# A nanobody on the strands and loops of a phage protein

The target, a phage protein, offered the nanobody a surface with an exposed strand edge, a hydrophobic patch beside an acidic loop, and the nearby N-terminus.

Target sequence: MNLLKSTVTKVLGDPVRHTYKSDDGTENEYYLTPVESDCWGDISNTKVMTNTLEQAKAIKVGYEWES

Starting nanobody: QVQLVESGGGLVQPGGSLRLSCAASGFPISNHFMNWVRQPPGKGLEWVSGITSRGRHKTYADSVEGRFTIIRDNDKKMVYLQMTSLKTEDTAVYYCAKDIVFIFDDHGLLVIVDSEGQGTQVTVSS

Predicted starting complex, target first:
Amino acid sequence: MNLLKSTVTKVLGDPVRHTYKSDDGTENEYYLTPVESDCWGDISNTKVMTNTLEQAKAIKVGYEWES
Amino acid sequence: QVQLVESGGGLVQPGGSLRLSCAASGFPISNHFMNWVRQPPGKGLEWVSGITSRGRHKTYADSVEGRFTIIRDNDKKMVYLQMTSLKTEDTAVYYCAKDIVFIFDDHGLLVIVDSEGQGTQVTVSS
Repeated sequence: MNLLKSTVTKVLGDPVRHTYKSDDGTENEYYLTPVESDCWGDISNTKVMTNTLEQAKAIKVGYEWES
Repeated sequence: QVQLVESGGGLVQPGGSLRLSCAASGFPISNHFMNWVRQPPGKGLEWVSGITSRGRHKTYADSVEGRFTIIRDNDKKMVYLQMTSLKTEDTAVYYCAKDIVFIFDDHGLLVIVDSEGQGTQVTVSS
């Protein structure tokens, strides 16, 4: 997998909670935060995934991730 | 509402080429990272390729790098996947997607898409 490093340039909204069920029926959650991101000079709207709301609260301008 | 309509799939021999198309509507595609994912027979979704909003940077799964090219035309609201040197392992339903989520759990990598169309079938067979 050829991942590109991205940096948040703007937070576009609050984290949104989502759920999925694993094969054993366990319900799991994740959070998507809408952001504007910079990938080597190419600015794109996307969503950053985190496993918890607390992790989503850390998403701010300058937050880096690989996508 | 977001609509993504895939086309261009078909039956092709190993080593062949196909170009998939994705017609997008209901959102400002020129501002969004866009993706191709695929679902091989009897398997879950697998991410294939992504492209930044202006097309300056492209990413590929290791299994397709060097053989597939993702292309966008923001004026026509289109995304393409140019496939060459096709292998039987490339057989799948291919979907265009705006947002995707990667989840690593006990069963491996799970790919979830926010929006997708009906997909387009690619079959690579002798």

All structures and binding outcomes here were computed rather than measured. Numbering runs sequentially along each chain, without an antibody scheme. Each round mutated the template, the best nanobody so far.

## The hydrophobic patch and acidic loop

Round 1 made L110Y, replacing a leucine that rested on target Y20. Owing to L110Y, the modelled complex strengthened, and this variant became the template. The tyrosine kept that contact, reached target S22 and hydrogen-bonded to the side chain and backbone of target D23. Binder F102 and H107 also gained contact with target M1 and D24, respectively. A ring with a hydroxyl probably suits this boundary between greasy and polar surface.

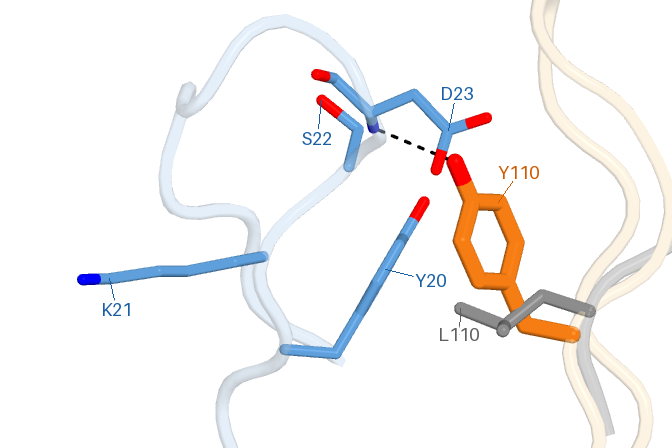
L110Y, with the old side chain gray, the new one orange and target Y20, K21, S22 and D23 blue. In every panel, a dashed line is a polar contact in that particular model; only those that persist from model to model count as bonds in the text.

Round 2 made H32N/I112W. The histidine had hydrogen-bonded to the backbone of target N45, and the isoleucine lay against target Y20 and Y30. In this mutant, predicted binding was greatly diminished. No reliable pose emerged, and the pairing could not assign blame.

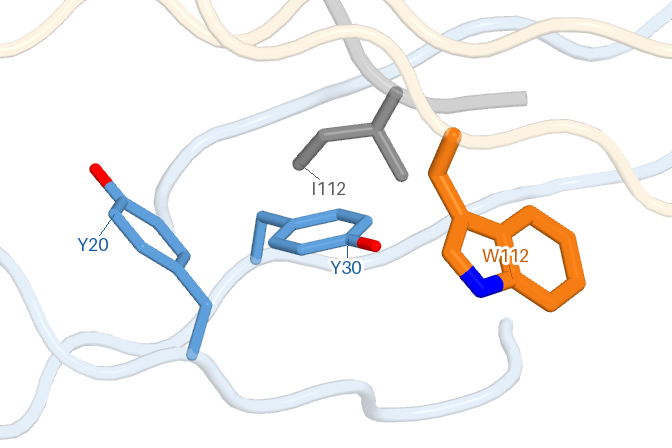
I112W beside target Y20 and Y30.

Round 3, I103V, shortened another side chain touching target Y20 and Y30. The binder bearing it was predicted to stick far worse than the template. Valine kept only target Y20, suggesting that reach across both rings mattered.

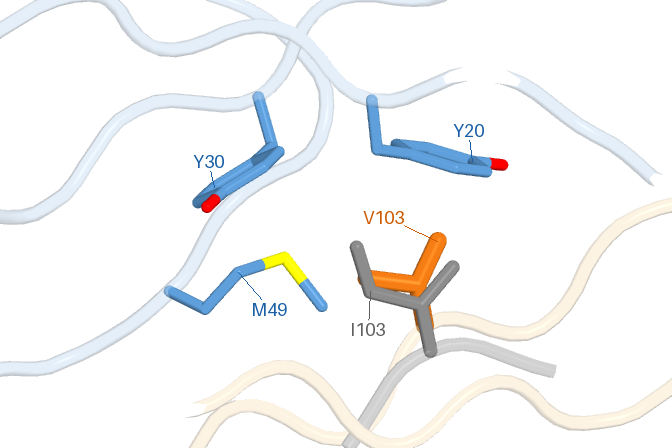
I103V with target Y20, Y30 and M49.

Round 4 made F33D/H107D, where phenylalanine had touched target C39 and histidine target D23 and D24. The pair sharply weakened predicted binding, leaving no trustworthy pose. The acidic loop may have repelled binder D107, though neither mutation was isolated.

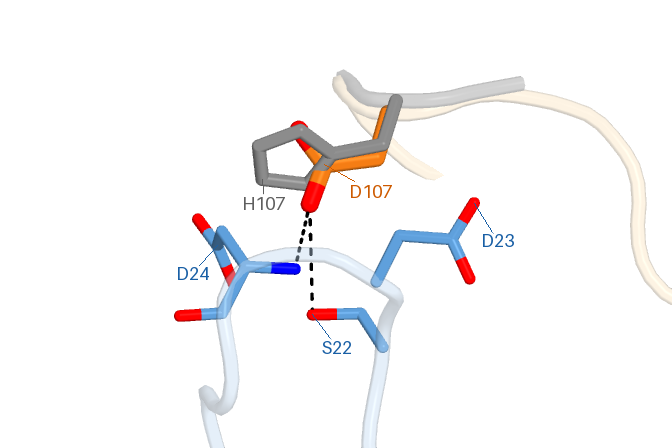
H107D near target S22, D23 and D24.

## The strand edge and its neighbours

Round 5, G55L, replaced a glycine that grazed target D42. With this mutation, the modelled complex weakened greatly and could not be placed with confidence. The binder loop wrapping target D42 may need glycine's small size or backbone freedom.

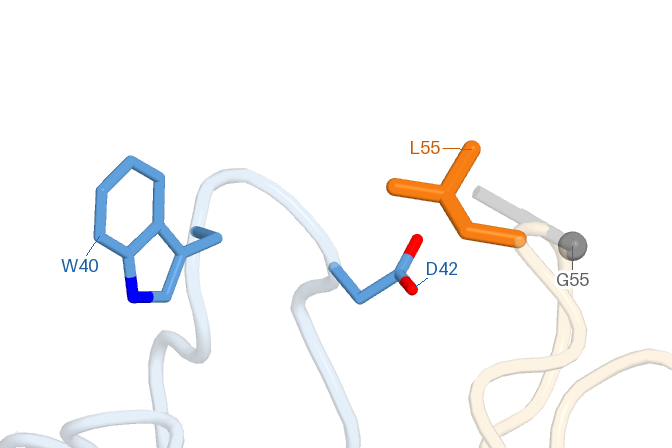
G55L with target W40 and D42.

Round 6, H32S, changed the histidine that lay against target N45 and bonded to its backbone. Predicted binding was diminished. Serine only brushed target S44 and N45, apparently too short to keep the hydrogen bond.

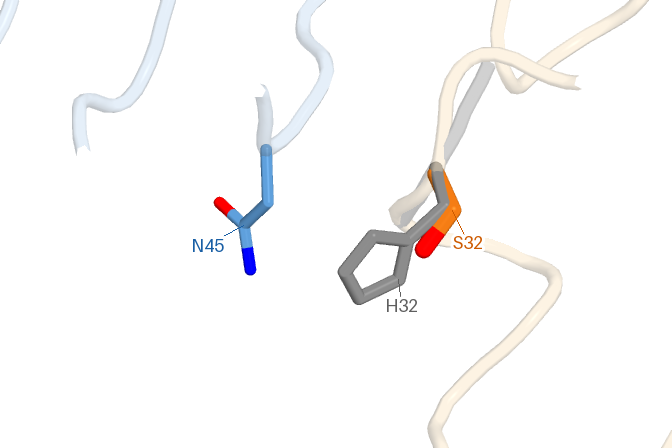
H32S beside target N45.

Round 7, V101F, enlarged a residue seated on target Y30, L32 and M49. This binder was predicted to stick better than the template and replaced it. Phenylalanine contacted target L32, K47 and M49, probably filling the patch more fully. Nearby, binder I103 reached target M49 and binder D99 bonded to target T46, while binder I112 eased off the target tyrosines.

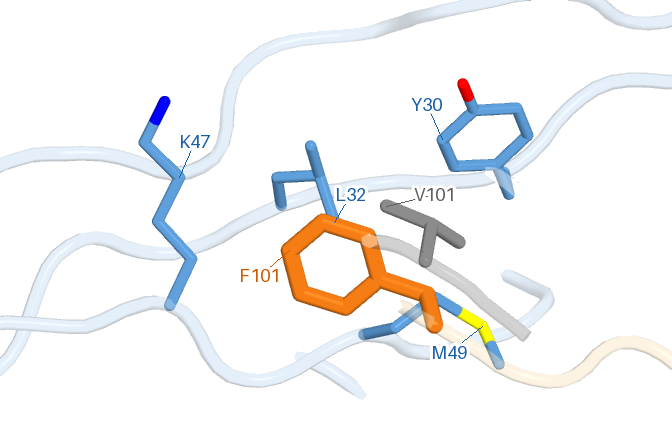
V101F among target Y30, L32, K47 and M49.

Round 8, D99S, replaced the aspartate now hydrogen-bonded to target T46. It weakened predicted binding. Serine kept that bond, so the direct contacts did not explain the loss; a negative charge near target K47 may have been useful.

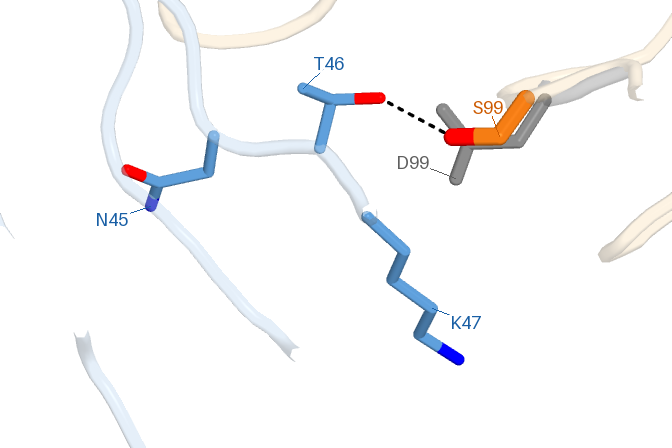
D99S with target N45, T46 and K47.

Round 9 made S53M/F101R. Serine had hydrogen-bonded to target S44 and the backbone of target I43, while phenylalanine covered target L32, K47 and M49. Owing to the pair, the modelled complex weakened greatly, with no dependable pose. Either could have contributed: methionine lacks the hydroxyl, and arginine would bring positive charge toward target K47.

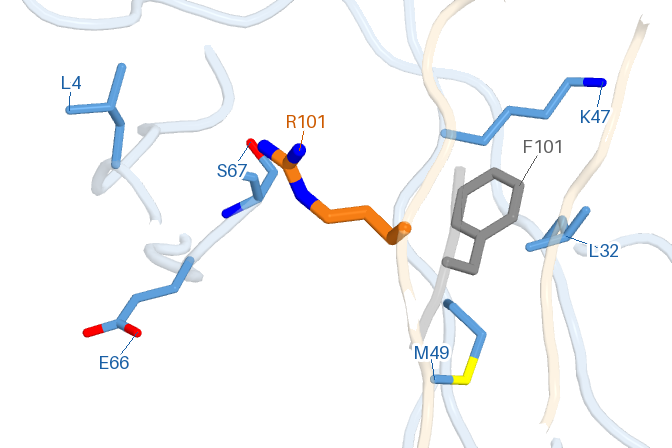
F101R, laid onto the earlier design's pose, near target L32, K47 and M49.

Round 10, H57V, replaced a histidine that touched target L4 and W40 and bonded to the latter's backbone. The mutant's predicted binding was diminished. Valine still touched both, but its side chain cannot hydrogen-bond, the likely cost. Binder D105 also lost its bond to target S22.

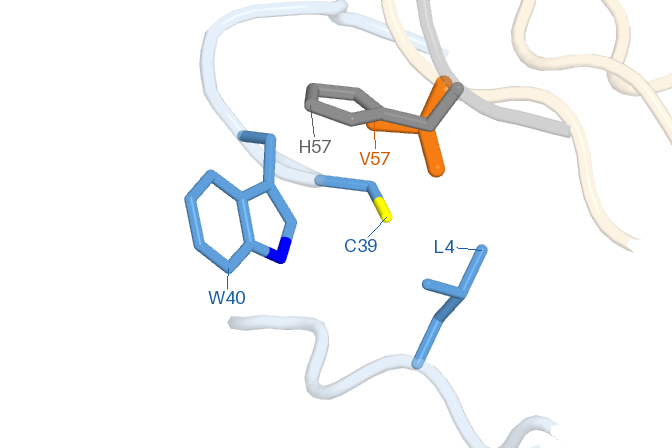
H57V with target L4, C39 and W40.

## The tyrosine pair and the interface rim

Round 11, I103R, put a charge where isoleucine had spanned target Y20, Y30 and M49. The binder bearing it was expected to stick worse than the template. Arginine hydrogen-bonded to target N51 and the backbone of target E29 but, like valine earlier, lost target Y30. New polar contacts apparently could not repay the lost packing.

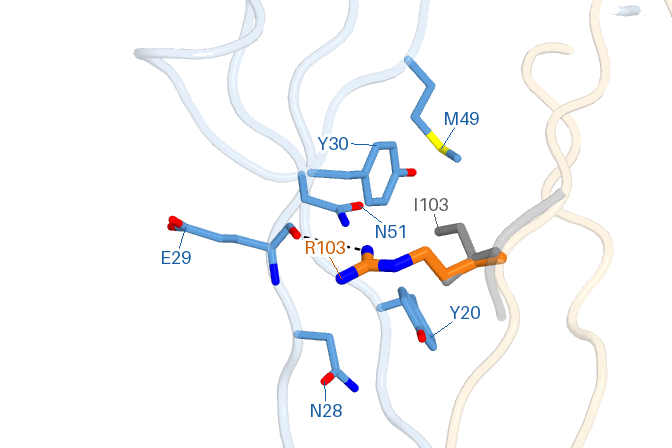
I103R among target Y20, E29, Y30, M49 and N51.

Round 12 made T59Q/Y110K. Threonine had touched target N2 and L4, and tyrosine target Y20, S22 and D23. The pair left predicted binding about unchanged, and the template stayed. Glutamine added hydrogen bonds to the backbones of target N2 and S67, while lysine kept target Y20 and formed a salt bridge with target D23. These gains may have offset the hydrogen bonds lost around the acidic loop.

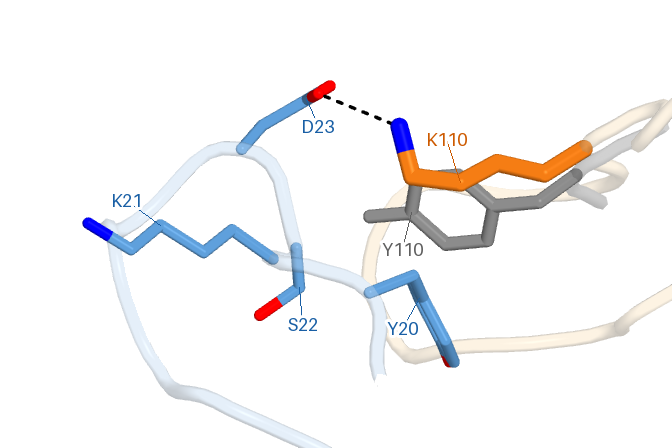
Y110K with target Y20, K21, S22 and D23.

Round 13 made H107D/I112V. Histidine had touched target D23 and bonded to target D24; isoleucine only skimmed target Y20 and Y30. With both mutations, the modelled complex weakened. Valine settled on target Y30, and aspartate bonded to the acidic loop's backbone but sat near the charge of target D24. Repulsion was a plausible cause, though valine's share was unknown.

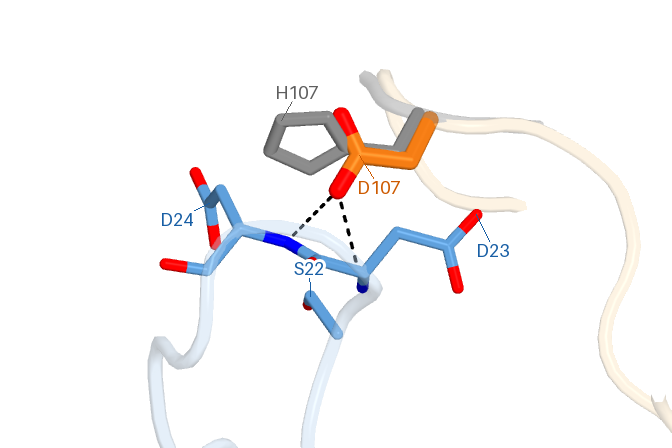
H107D beside target S22, D23 and D24.

Round 14 made I112W alone, at that same light contact with target Y20 and Y30. Predicted binding was greatly diminished. Tryptophan merely grazed target Y30, and binder Y110 lost its packing against target Y20 and S22. The bulky ring probably disturbed its neighbour, which could also account for round 2.

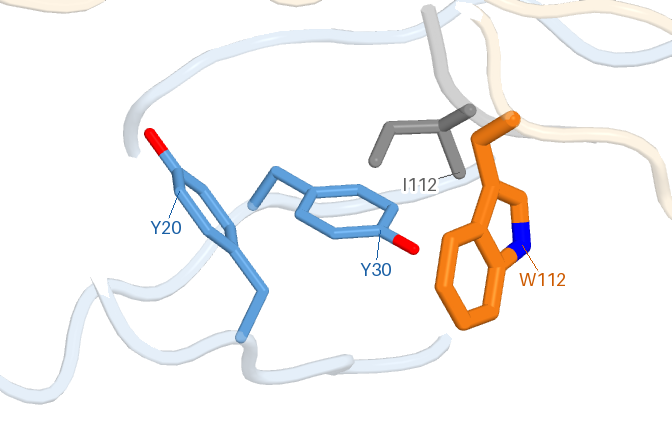
I112W with target Y20 and Y30.

## The surface around target C39 and S44

Round 15, F33P/F101I, replaced one ring lying on target C39 and S44 and another on target L32, K47 and M49. This binder was predicted to stick worse than the template. Proline made only glancing contacts, and isoleucine lost target K47. Thinner packing at either site could explain the result.

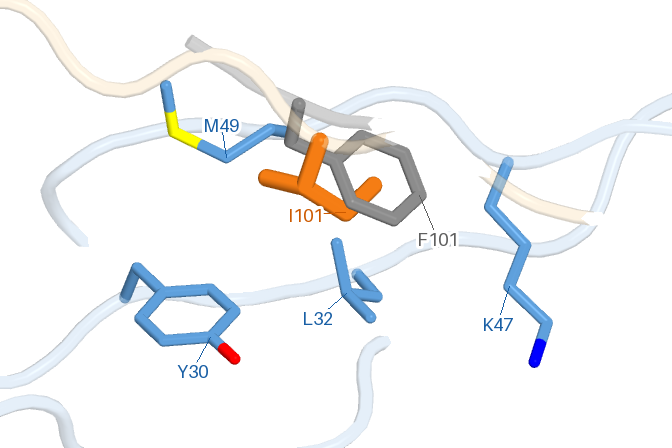
F101I among target Y30, L32, K47 and M49.

Round 16 made F33Y/T59M, where phenylalanine had touched target C39 and S44, and threonine target N2 and L4. The pair sharply weakened predicted binding. Tyrosine kept the packing and added a hydrogen bond to target S6, while methionine lost target N2. These modest changes did not explain so large a drop.

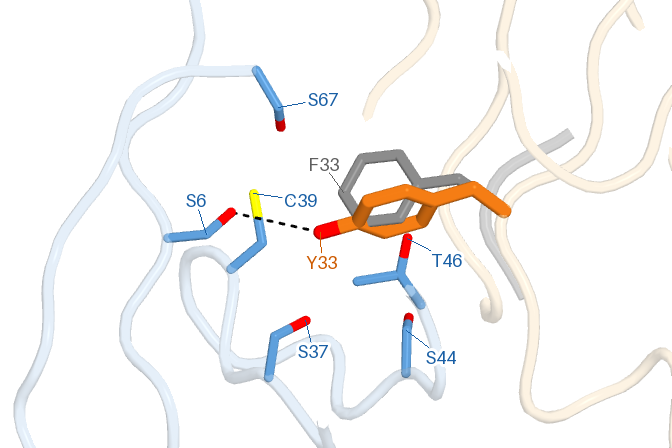
F33Y near target S6, C39 and S44.

Round 17, F33P/H107D, removed the ring on target C39 and S44 and the histidine on target D23 and D24. Owing to these mutations, the modelled complex weakened. Proline touched target T46 instead, and aspartate bonded to the backbone of target D23 while approaching its charge. Lost packing, repulsion or both may have been responsible.

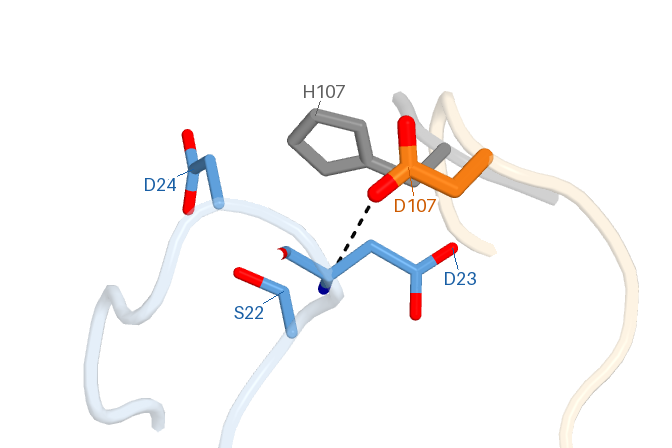
H107D with target S22, D23 and D24.

Round 18 made F33D/V113P. Phenylalanine had lain on target C39 and S44, while valine had no lasting target contact. The mutant's predicted binding was enhanced, and it became the template. Aspartate hydrogen-bonded to target S44, and binder I112 regained its packing on target Y20 and Y30. Proline made no stable contact but may have shaped the loop. Neither mutation could be credited alone, although aspartate at position 33 was evidently tolerated in this setting.

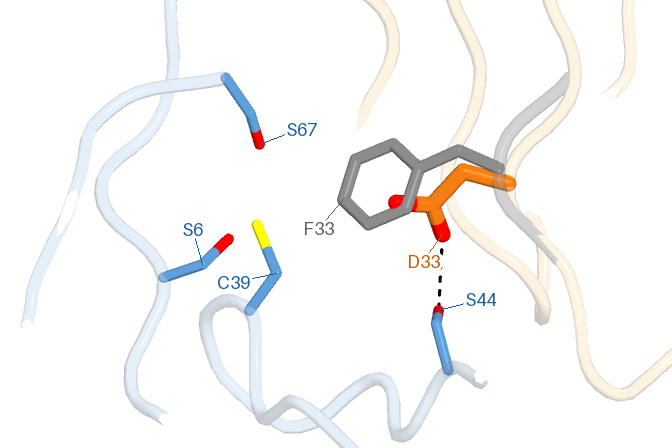
F33D with target S6, C39, S44 and S67.

## The whole interface

The best design carried F33D/V101F/L110Y/V113P. It was predicted to bind far better than the start, with a confidently modelled interface.

Final nanobody: QVQLVESGGGLVQPGGSLRLSCAASGFPISNHDMNWVRQPPGKGLEWVSGITSRGRHKTYADSVEGRFTIIRDNDKKMVYLQMTSLKTEDTAVYYCAKDIFFIFDDHGLYVIPDSEGQGTQVTVSS

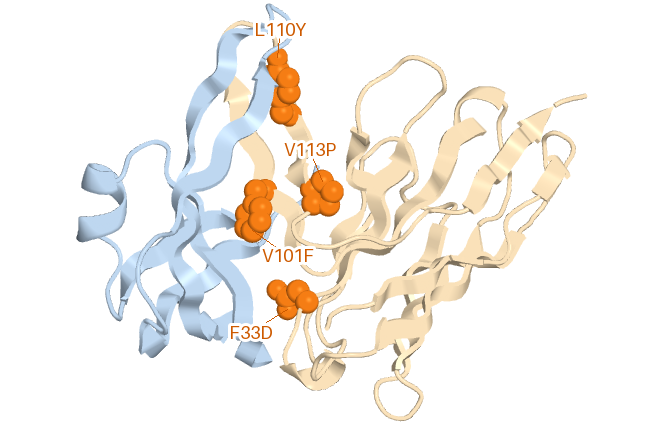
The final complex, with the target pale blue, the binder pale orange and side chains that differ from the start as orange spheres.

On the target's hydrophobic patch, the predictions favor well-fitted nonpolar side chains: binder F101 over target L32 and M49, and binder I103 and I112 against target Y20 and Y30. They disfavor shortening or charging position 103, and tryptophan at 112.

Along the strand edge, they favor keeping the hydrogen bonds of binder H32, H57 and D99, probably that of binder S53 too, and glycine at 55. Binder D33 and P113 are supported only as a pair.

At the acidic loop, they favor a side chain at binder position 110 that both packs and makes polar contacts, as tyrosine did, and as lysine did alongside T59Q. Histidine is the safer choice at binder position 107: every variant with aspartate there was predicted to bind worse, although that mutation was never tried alone.